# Engineering a nanobody against an AlpA family phage regulatory protein

The target was a bacterial AlpA family phage regulatory protein.

Target sequence: MQKQGQTILTGKKMITAYMGRSWRVIQKWIDERHFPARKIDGVWESDMELIIDWRKKEIQRQLKKTWN

Starting nanobody, numbered sequentially along its chain: QVQLVESGGGMVQPGGSLRLSCAASGFTSSGPFMHWVRRAPGKGPEWVSTIHIILGITSYADSVEGRFTISRDNAKNTLYLQMNSLKPEDTALYYCAKLAPNPLGNFELYWGQGTQVTVSS

Predicted complex (target, then binder):
């Protein structure tokens, strides 16, 4: 799928809307689970494509843990 | 509580097509991502595809890109996987899956019982 525009998520509001989760949960994932976000000049930034990649890695990790 | 029920599997010849369905219920605040995963005989689990059910953004494993299409009918709360140009290596038990948060903000993977796809002559 070609990009049809910007995939960057700027600010907590955009990240929480994309994720469907509260910032408290996302902050925990940043701190503990390598959620792909960084803070630049006081503003959090992430990326839709990086988040999808992060989710697929977590799915595979949990499946290996459960299914061996 | 999330419930996921897969269906639509079967036996097909190489080059054939099959459409899988996943009936989902019991999740109202579990986030917008849904997934297909599969497990081939004697192999570990493999992520197949992801959709963001609100925005319609999709992603696929390299092994299926161009052949499989993930989609969702939000009114019916049903996830689909259209599989075209099937190959013997696509033989697997296919699951729909969702990562949903527990009360502590961590997430757990939920999946159904799976539906078998067998591609052979």
């Amino acid at each position: 799928m070609q990009k049809q525009g910007q995939t960057i998520l700027t600010g907590k509001k955009m990240i929480t809307a994309y994720m469907g989760r509260s910032w408290r949960v996302i902050q925990k994932w940043i701190d503990e689970r390598h959620f792909p976000a960084r803070k630049i000049d006081g503003v959090w930034e992430s990326d839709m494509e990086l988040i999808i990649d992060w989710r697929k890695k977590e799915i595979q990790r949990q499946l290996k843990k459960t299914w061996n | 509580q999330v419930q996921l029920v897969e269906s639509g599997g079967g036996m097909v010849q190489p080059g054939g097509s099959l459409r899988l369905s996943c009936a989902a219920s019991g999740f109202t605040s579990s986030g917008p991502f849904m997934h297909w995963v599969r497990r081939a005989p004697g192999k570990g689990p493999e992520w197949v595809s992801t959709i963001h059910i609100i925005l319609g953004i999709t992603s696929y494993a390299d092994s299926v890109e161009g052949r499989f299409t993930i989609s969702r009918d939000n009114a019916k709360n049903t996830l689909y996987l259209q599989m075209n140009s099937l190959k013997p290596e696509d033989t697997a038990l296919y699951y729909c899956a969702k990562l949903a948060p527990n009360p502590l903000g961590n997430f757990e993977l939920y999946w159904g019982q799976g539906t078998q796809v067998t591609v052979s002559s």

All structures and binding outcomes described here were predicted by computer, and none was measured.

## Trial 1: L99R

The L99R substitution placed a positive charge in the binder's CDR3, where Leu99 had rested against target Glu58 and Ile59. For this variant, predicted binding deteriorated, and the starting design remained the reference. The complex could not be modelled reliably, so the contacts of Arg99 were unknown. The nearby glutamate was apparently not enough to make arginine a good replacement for leucine.

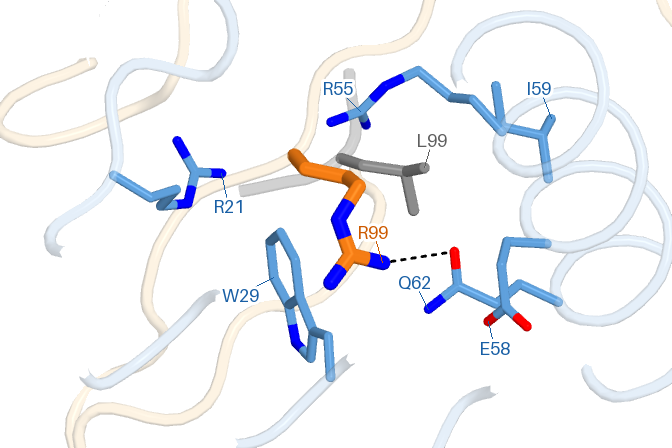
L99R, with the old side chain in gray, the new one in orange, and target residues including Arg55, Glu58 and Ile59 in blue. In every panel, a dashed line is a polar contact in that particular model; the text follows the consensus of the predictions, so the two can differ.

## Trial 2: F107L

Phe107 in CDR3 lay against target Trp29, Trp54 and Glu58, with its backbone hydrogen-bonded to Gln62. As a result of F107L, computed affinity rose, and the variant became the reference. Leu107 kept both tryptophan contacts and the backbone bond, while binder Val37 gained contact with target Trp67. The smaller, branched side chain may have fitted the tryptophans more comfortably than a rigid ring.

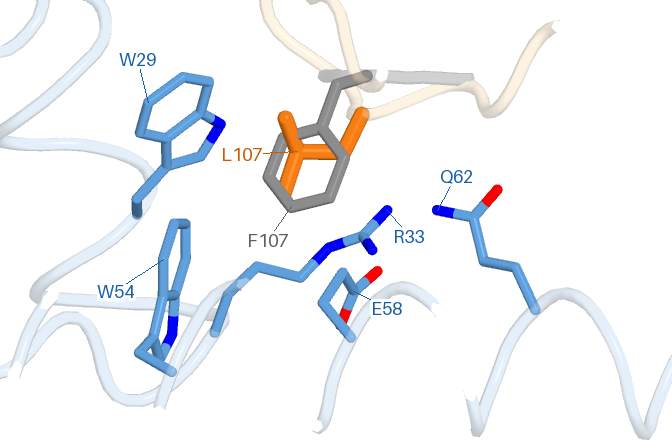
F107L beside target Trp29, Trp54, Glu58 and Gln62.

## Trial 3: P32N and H52Y

P32N replaced a CDR1 proline that touched target Met19, and H52Y replaced a CDR2 histidine that lay against target Tyr18 and hydrogen-bonded to its backbone. The predicted consequence was weakened binding, and neither substitution was kept. Asn32 formed hydrogen bonds to the target backbone at Ala17, Tyr18 and Met19, whereas Tyr52 touched Tyr18 without bonding to it. That loss may have outweighed the gains, although the trial did not separate the two effects.

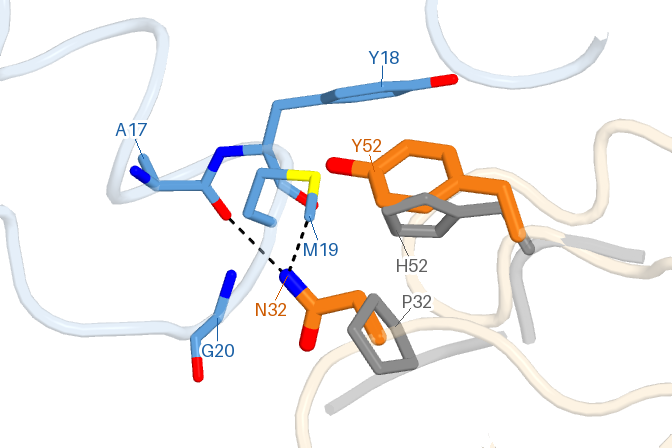
P32N and H52Y with target Ala17, Tyr18 and Met19.

## Trial 4: L107M

L107M put a flexible, unbranched side chain in place of the CDR3 leucine that contacted target Trp29 and Trp54. All told, the variant was expected to bind more weakly than the reference, so leucine stayed. Met107 retained Trp29 and the backbone bond to target Gln62 but lost Trp54. This suggested that the site required a shape able to meet both rings, as well as hydrophobicity.

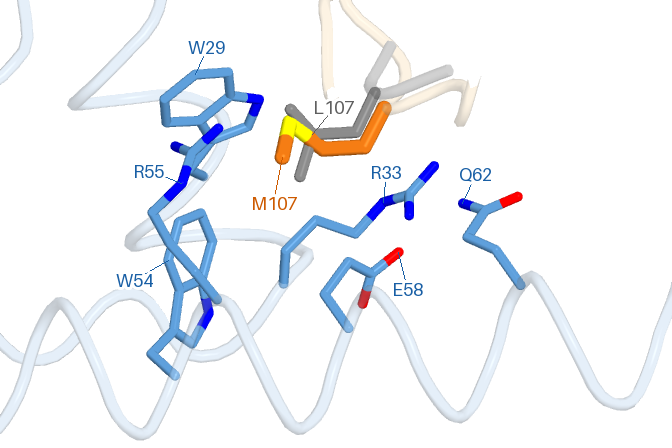
L107M near target Trp29, Trp54 and Gln62.

## Trial 5: I57Q

Ile57 in CDR2 only grazed target Tyr18 and Met48, and I57Q gave it a longer side chain ending in an amide. The predicted outcome was a gain of affinity, and the substitution joined F107L in the reference. Gln57 hydrogen-bonded to Tyr18 and packed against target Tyr18, Met48 and Ile52. Its reach and polar tip probably suited a tyrosine, which offers both a packing surface and hydrogen-bonding groups.

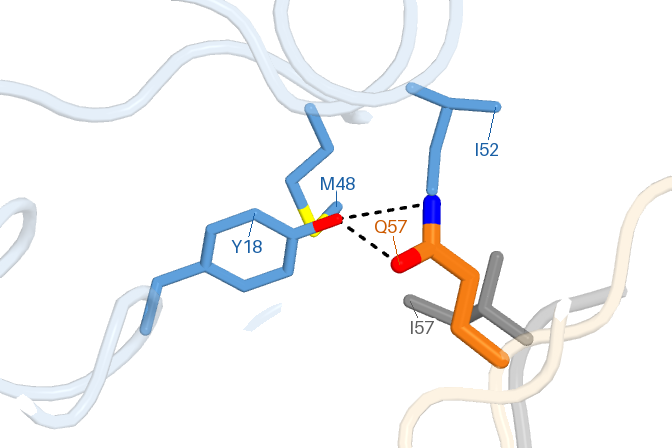
I57Q among target Tyr18, Met48 and Ile52.

## Trial 6: H52V

H52V exchanged the CDR2 histidine, which bonded to the backbone of target Tyr18, for a small aliphatic residue. For this variant, modelled binding deteriorated sharply, and the reference stood. Val52 touched target Tyr18 and Ile52, but its side chain could form no hydrogen bond. Elsewhere, binder Phe33 lost target Ile52, and binder Pro45 lost target Lys64. Nonpolar contact seemed a poor replacement for the histidine's bond.

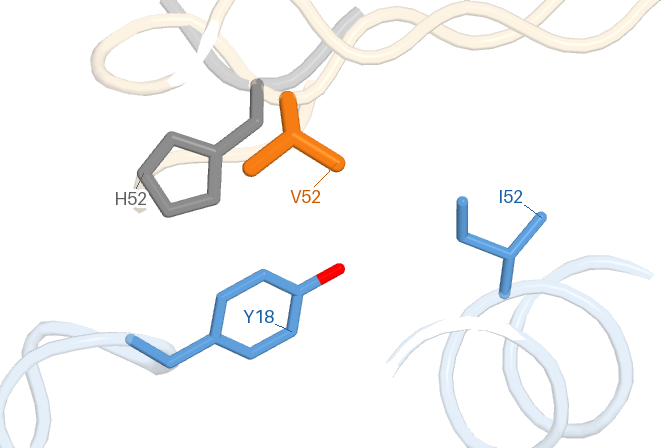
H52V next to target Tyr18 and Ile52.

## Trial 7: P32N and H52D

This trial paired P32N, at the proline touching target Met19, with H52D, at the histidine bonded to target Tyr18. As a result, much of the predicted affinity was lost, and the pair was discarded. No dependable model of the complex emerged. Aspartate is short and normally cannot donate a side-chain hydrogen bond, so it may have failed to stand in for histidine, but its effect was not isolated.

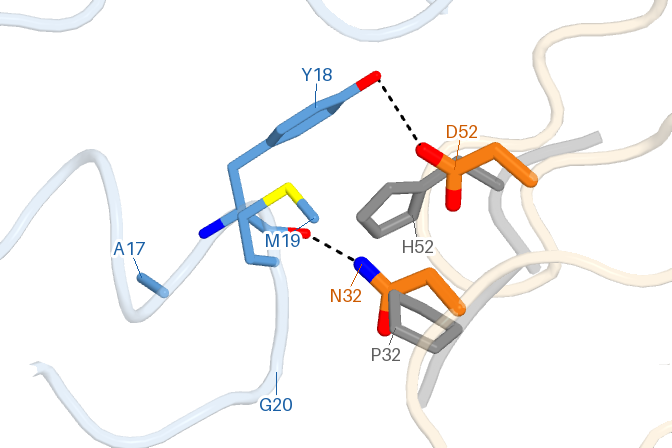
P32N and H52D alongside the target segment from Ala17 to Gly20.

## Trial 8: F33M and H52K

F33M removed a CDR1 ring that contacted target Tyr18, Met19, Ile52 and Arg55, while H52K replaced the histidine bonded to Tyr18. The computed consequence was greatly weakened binding, which left the reference unchanged. The variant's placement on the target was too uncertain to assign contacts. Exchanging two rings for flexible chains may have loosened the fit around Tyr18.

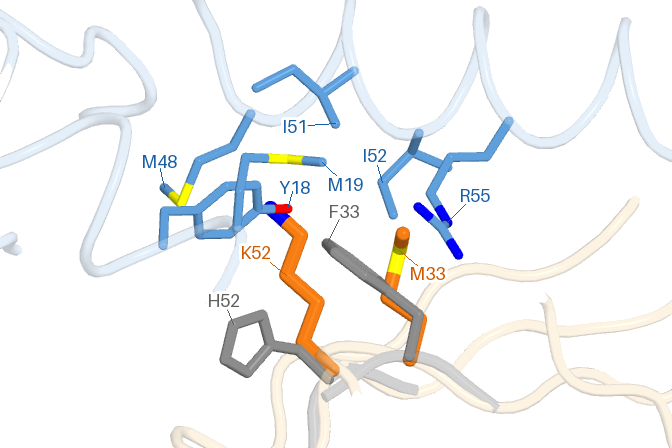
F33M and H52K, laid onto the earlier design's pose, with target Tyr18, Met19, Ile52 and Arg55.

## Trial 9: L99R

L99R was made again in the current reference, where Leu99 packed against target Arg55 and Glu58 and made a backbone hydrogen bond to Arg55. Overall, the variant was predicted to bind far more weakly, and it was set aside. Arg99 merely brushed target Arg21, Trp29, Glu58 and Gln62, forming no salt bridge, and binder Pro101 lost its contact with Arg21. A long cation was probably hard to accommodate so near the target's own arginines.

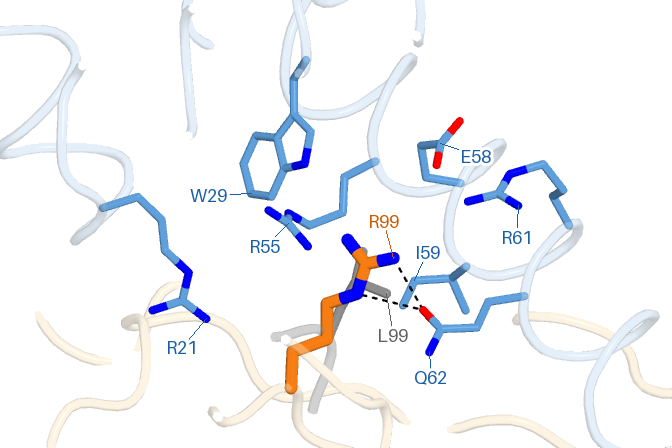
L99R amid target Arg21, Trp29, Arg55, Glu58 and Gln62.

## Trial 10: L55H and P101Y

L55H altered a CDR2 leucine resting on target Tyr18, and P101Y altered a CDR3 proline resting on target Arg21. The prediction was a large loss of affinity, so neither was carried forward. His55 still touched Tyr18, while Tyr101 met target Trp29 instead of Arg21. Removing the proline may have relaxed a useful loop shape, though the added polarity at binder position 55 could also have contributed.

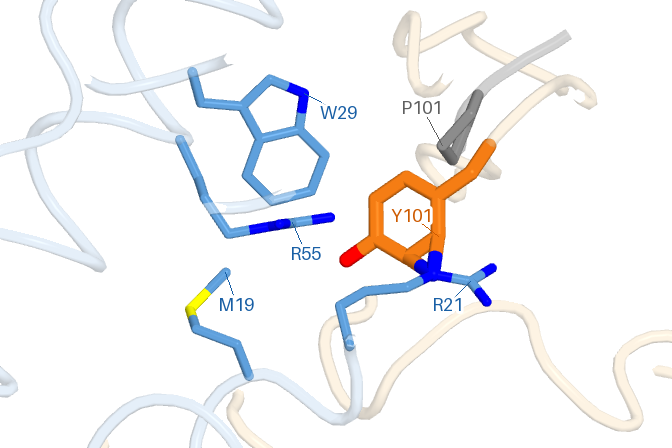
P101Y with target Met19, Arg21, Trp29 and Arg55.

## Trial 11: F33R and E108G

F33R put a charge where the CDR1 phenylalanine met target Tyr18, Met19, Ile52 and Arg55, and E108G removed a CDR3 side chain that scarcely reached target Gln62. For this variant, expected binding deteriorated severely, and the reference was retained. Without a trustworthy bound structure, the cause remained open. Repulsion from Arg55 and extra loop flexibility from glycine were both plausible.

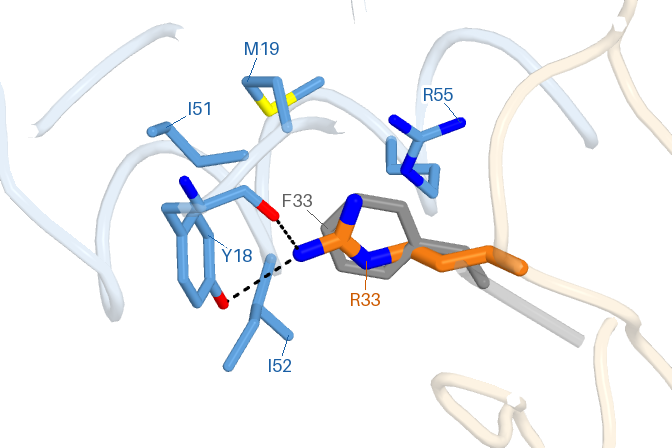
F33R near target Tyr18, Met19, Ile52 and Arg55.

## Trial 12: P32N and I53L

P32N, at the proline touching target Met19, was combined with I53L, at a CDR2 position lacking any persistent target contact. With these substitutions, predicted affinity was gained, and both entered the reference.

Asn32 bonded through its side chain to the backbone of target Ala17 and Tyr18, and through its main chain to that of Met19. Binder His35 gained a hydrogen bond to target Arg55, while binder Leu99 moved its backbone bond from Arg55 to target Arg21. An amide is well suited to exposed backbone, so Asn32, now with binder His52 intact, was the likelier contributor. Leu53 still made no lasting contact, but an indirect role could not be excluded.

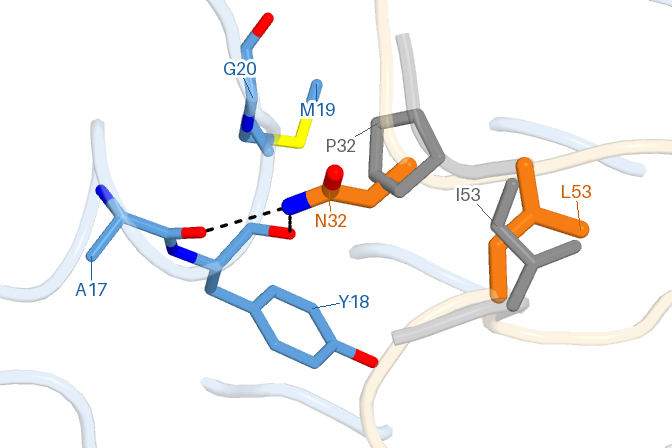
P32N and I53L with target Ala17, Tyr18, Met19 and Gly20.

## Trial 13: F33M

F33M, this time alone, replaced the CDR1 ring lying against target Tyr18, Met19 and Arg55. The modelled consequence was weaker binding, and phenylalanine was kept. Met33 touched Tyr18, Arg55 and target Ile52 but no longer Met19, and the bond from binder His35 to Arg55 disappeared. A flat aromatic face probably fitted this patch better, particularly beside an arginine.

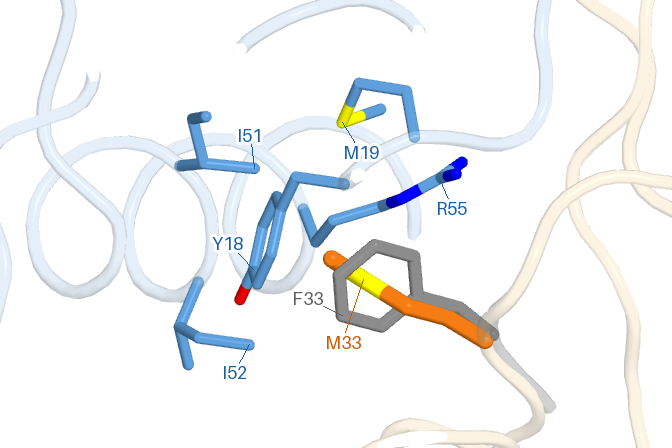
F33M beside target Tyr18, Met19, Ile52 and Arg55.

## Trial 14: L107Q

In the reference, binder Leu107 now contacted target Trp29, Arg33, Trp54 and Glu58, and L107Q made this position polar. On balance, the variant was computed to bind more weakly and was not adopted. Gln107 hydrogen-bonded to target Arg21 and touched Val25 and Trp29, but gave up Arg33, Trp54 and Glu58. The new bond apparently did not repay the lost packing.

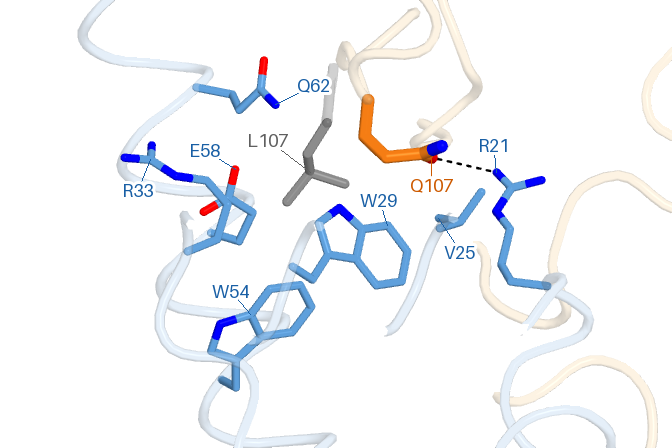
L107Q among target Arg21, Val25, Trp29 and Trp54.

## Trial 15: L109K

L109K introduced a charge at a CDR3 leucine that nestled against Ile59, Gln62 and Leu63 on a target helix, with a backbone bond to Gln62. The predicted result was a steep loss of affinity, and the reference held. Lys109 abandoned all these contacts, instead touching and hydrogen-bonding to target Thr66. The largely nonpolar patch probably could not bury a charged amine.

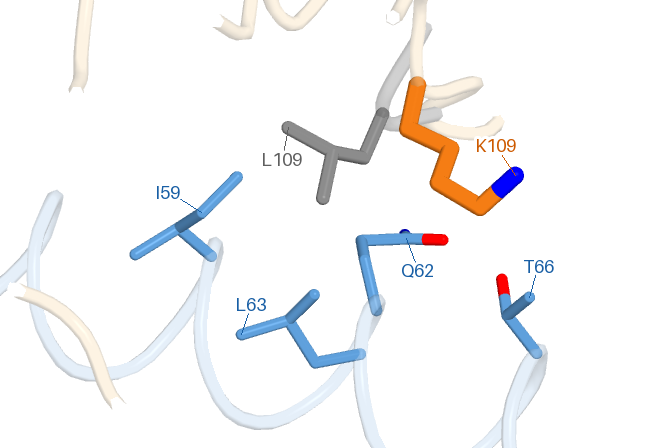
L109K with target Ile59, Gln62, Leu63 and Thr66.

## Trial 16: P101D and L107Y

Within CDR3, P101D replaced the proline touching target Arg21, Val25 and Trp29, and L107Y enlarged the leucine touching target Trp29, Arg33, Trp54 and Glu58. For the double variant, predicted binding declined, and both substitutions were dropped. Asp101 formed a salt bridge with Arg21, and Tyr107 hydrogen-bonded to Glu58. However, the proline's packing, the Trp54 contact and the backbone bond to target Gln62 were lost, which together may have cost more than the polar contacts supplied.

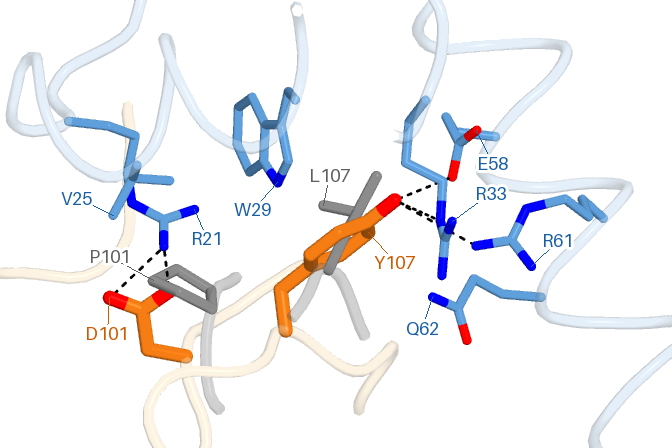
P101D and L107Y near target Arg21, Val25, Trp29 and Glu58.

## Trial 17: N32F

N32F removed the CDR1 amide that bonded to the backbone of target Ala17 and Tyr18. As a result, computed affinity fell, and asparagine was retained. Phe32 kept the main-chain bond to target Met19 and lay against Met19 and Gly20, but its ring could not reproduce the side-chain bonds. This single substitution supported the inference that the amide itself was useful.

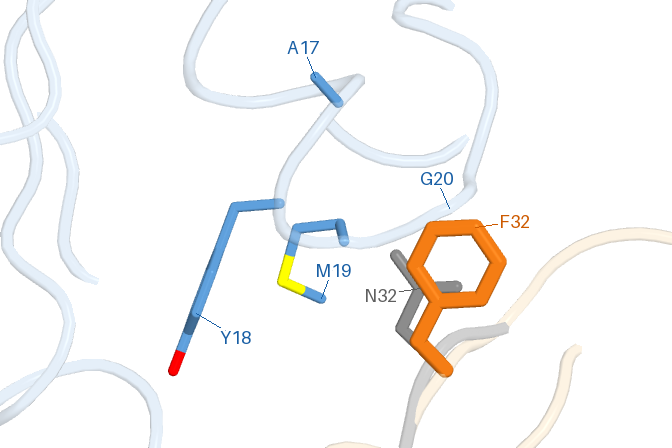
N32F alongside target Ala17, Tyr18, Met19 and Gly20.

## Trial 18: L99E

L99E placed a negative charge where binder Leu99 contacted target Arg55, Glu58 and Ile59 and made a backbone bond to Arg21. The expected consequence was much weaker binding, so the reference did not change. Glu99 formed a salt bridge with Arg55 but lost the leucine's packing and backbone bond. Since arginine had also fared poorly here, the site seemed to prefer nonpolar bulk to a charge of either sign.

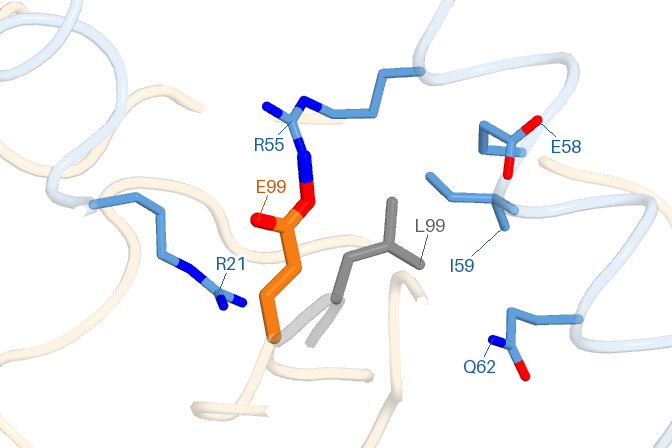
L99E amid target Arg21, Arg55, Glu58 and Ile59.

## Trial 19: N32V and L99N

N32V removed the amide bonded to target Ala17 and Tyr18, while L99N put an amide in place of the leucine against target Arg55, Glu58 and Ile59. All told, the variant was predicted to bind far more weakly and was rejected. No reliable binding arrangement was found. The result was consistent with earlier trials at both positions, but could not be apportioned between them.

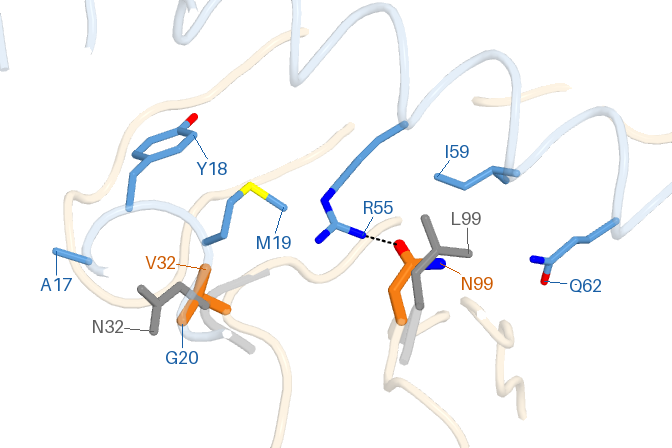
N32V and L99N with target Ala17, Tyr18, Met19, Arg55 and Ile59.

## The resulting design and the target's preferences

The best design was the reference established in trial 12, carrying P32N, I53L, I57Q and F107L. Its predicted binding was far better than that of the starting nanobody, and its interface was modelled with confidence.

Final sequence: QVQLVESGGGMVQPGGSLRLSCAASGFTSSGNFMHWVRRAPGKGPEWVSTIHLILGQTSYADSVEGRFTISRDNAKNTLYLQMNSLKPEDTALYYCAKLAPNPLGNLELYWGQGTQVTVSS

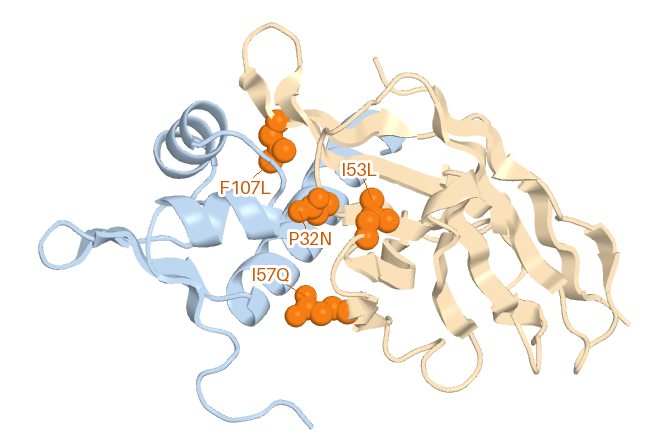
The whole final complex, with the target in pale blue, the binder in pale orange and the side chains that differ from the start as orange spheres.

Around target Ala17 to Met19, the predictions favored hydrogen-bonding side chains on the binder: Asn32 and His52 for the target backbone, and Gln57 for Tyr18, with aromatic Phe33 packed alongside. Against the target helices, they favored compact nonpolar residues in CDR3: Leu99 near target Ile59, Leu107 on Trp29 and Trp54, and Leu109 on Ile59 and Leu63. Binder Pro101 may belong in this group, although it was changed only in pairs. Framework residues Val37, Arg39, Pro45, Tyr95 and Trp111 gathered around target Trp67, but were never varied.

The predictions disfavored replacing binder His52, removing the ring at position 33, or placing a charge at position 99 or 109. New polar contacts accompanied better predicted binding when they added to the existing fit, but not when they displaced hydrophobic packing or came with the loss of the His52 bond to the target backbone.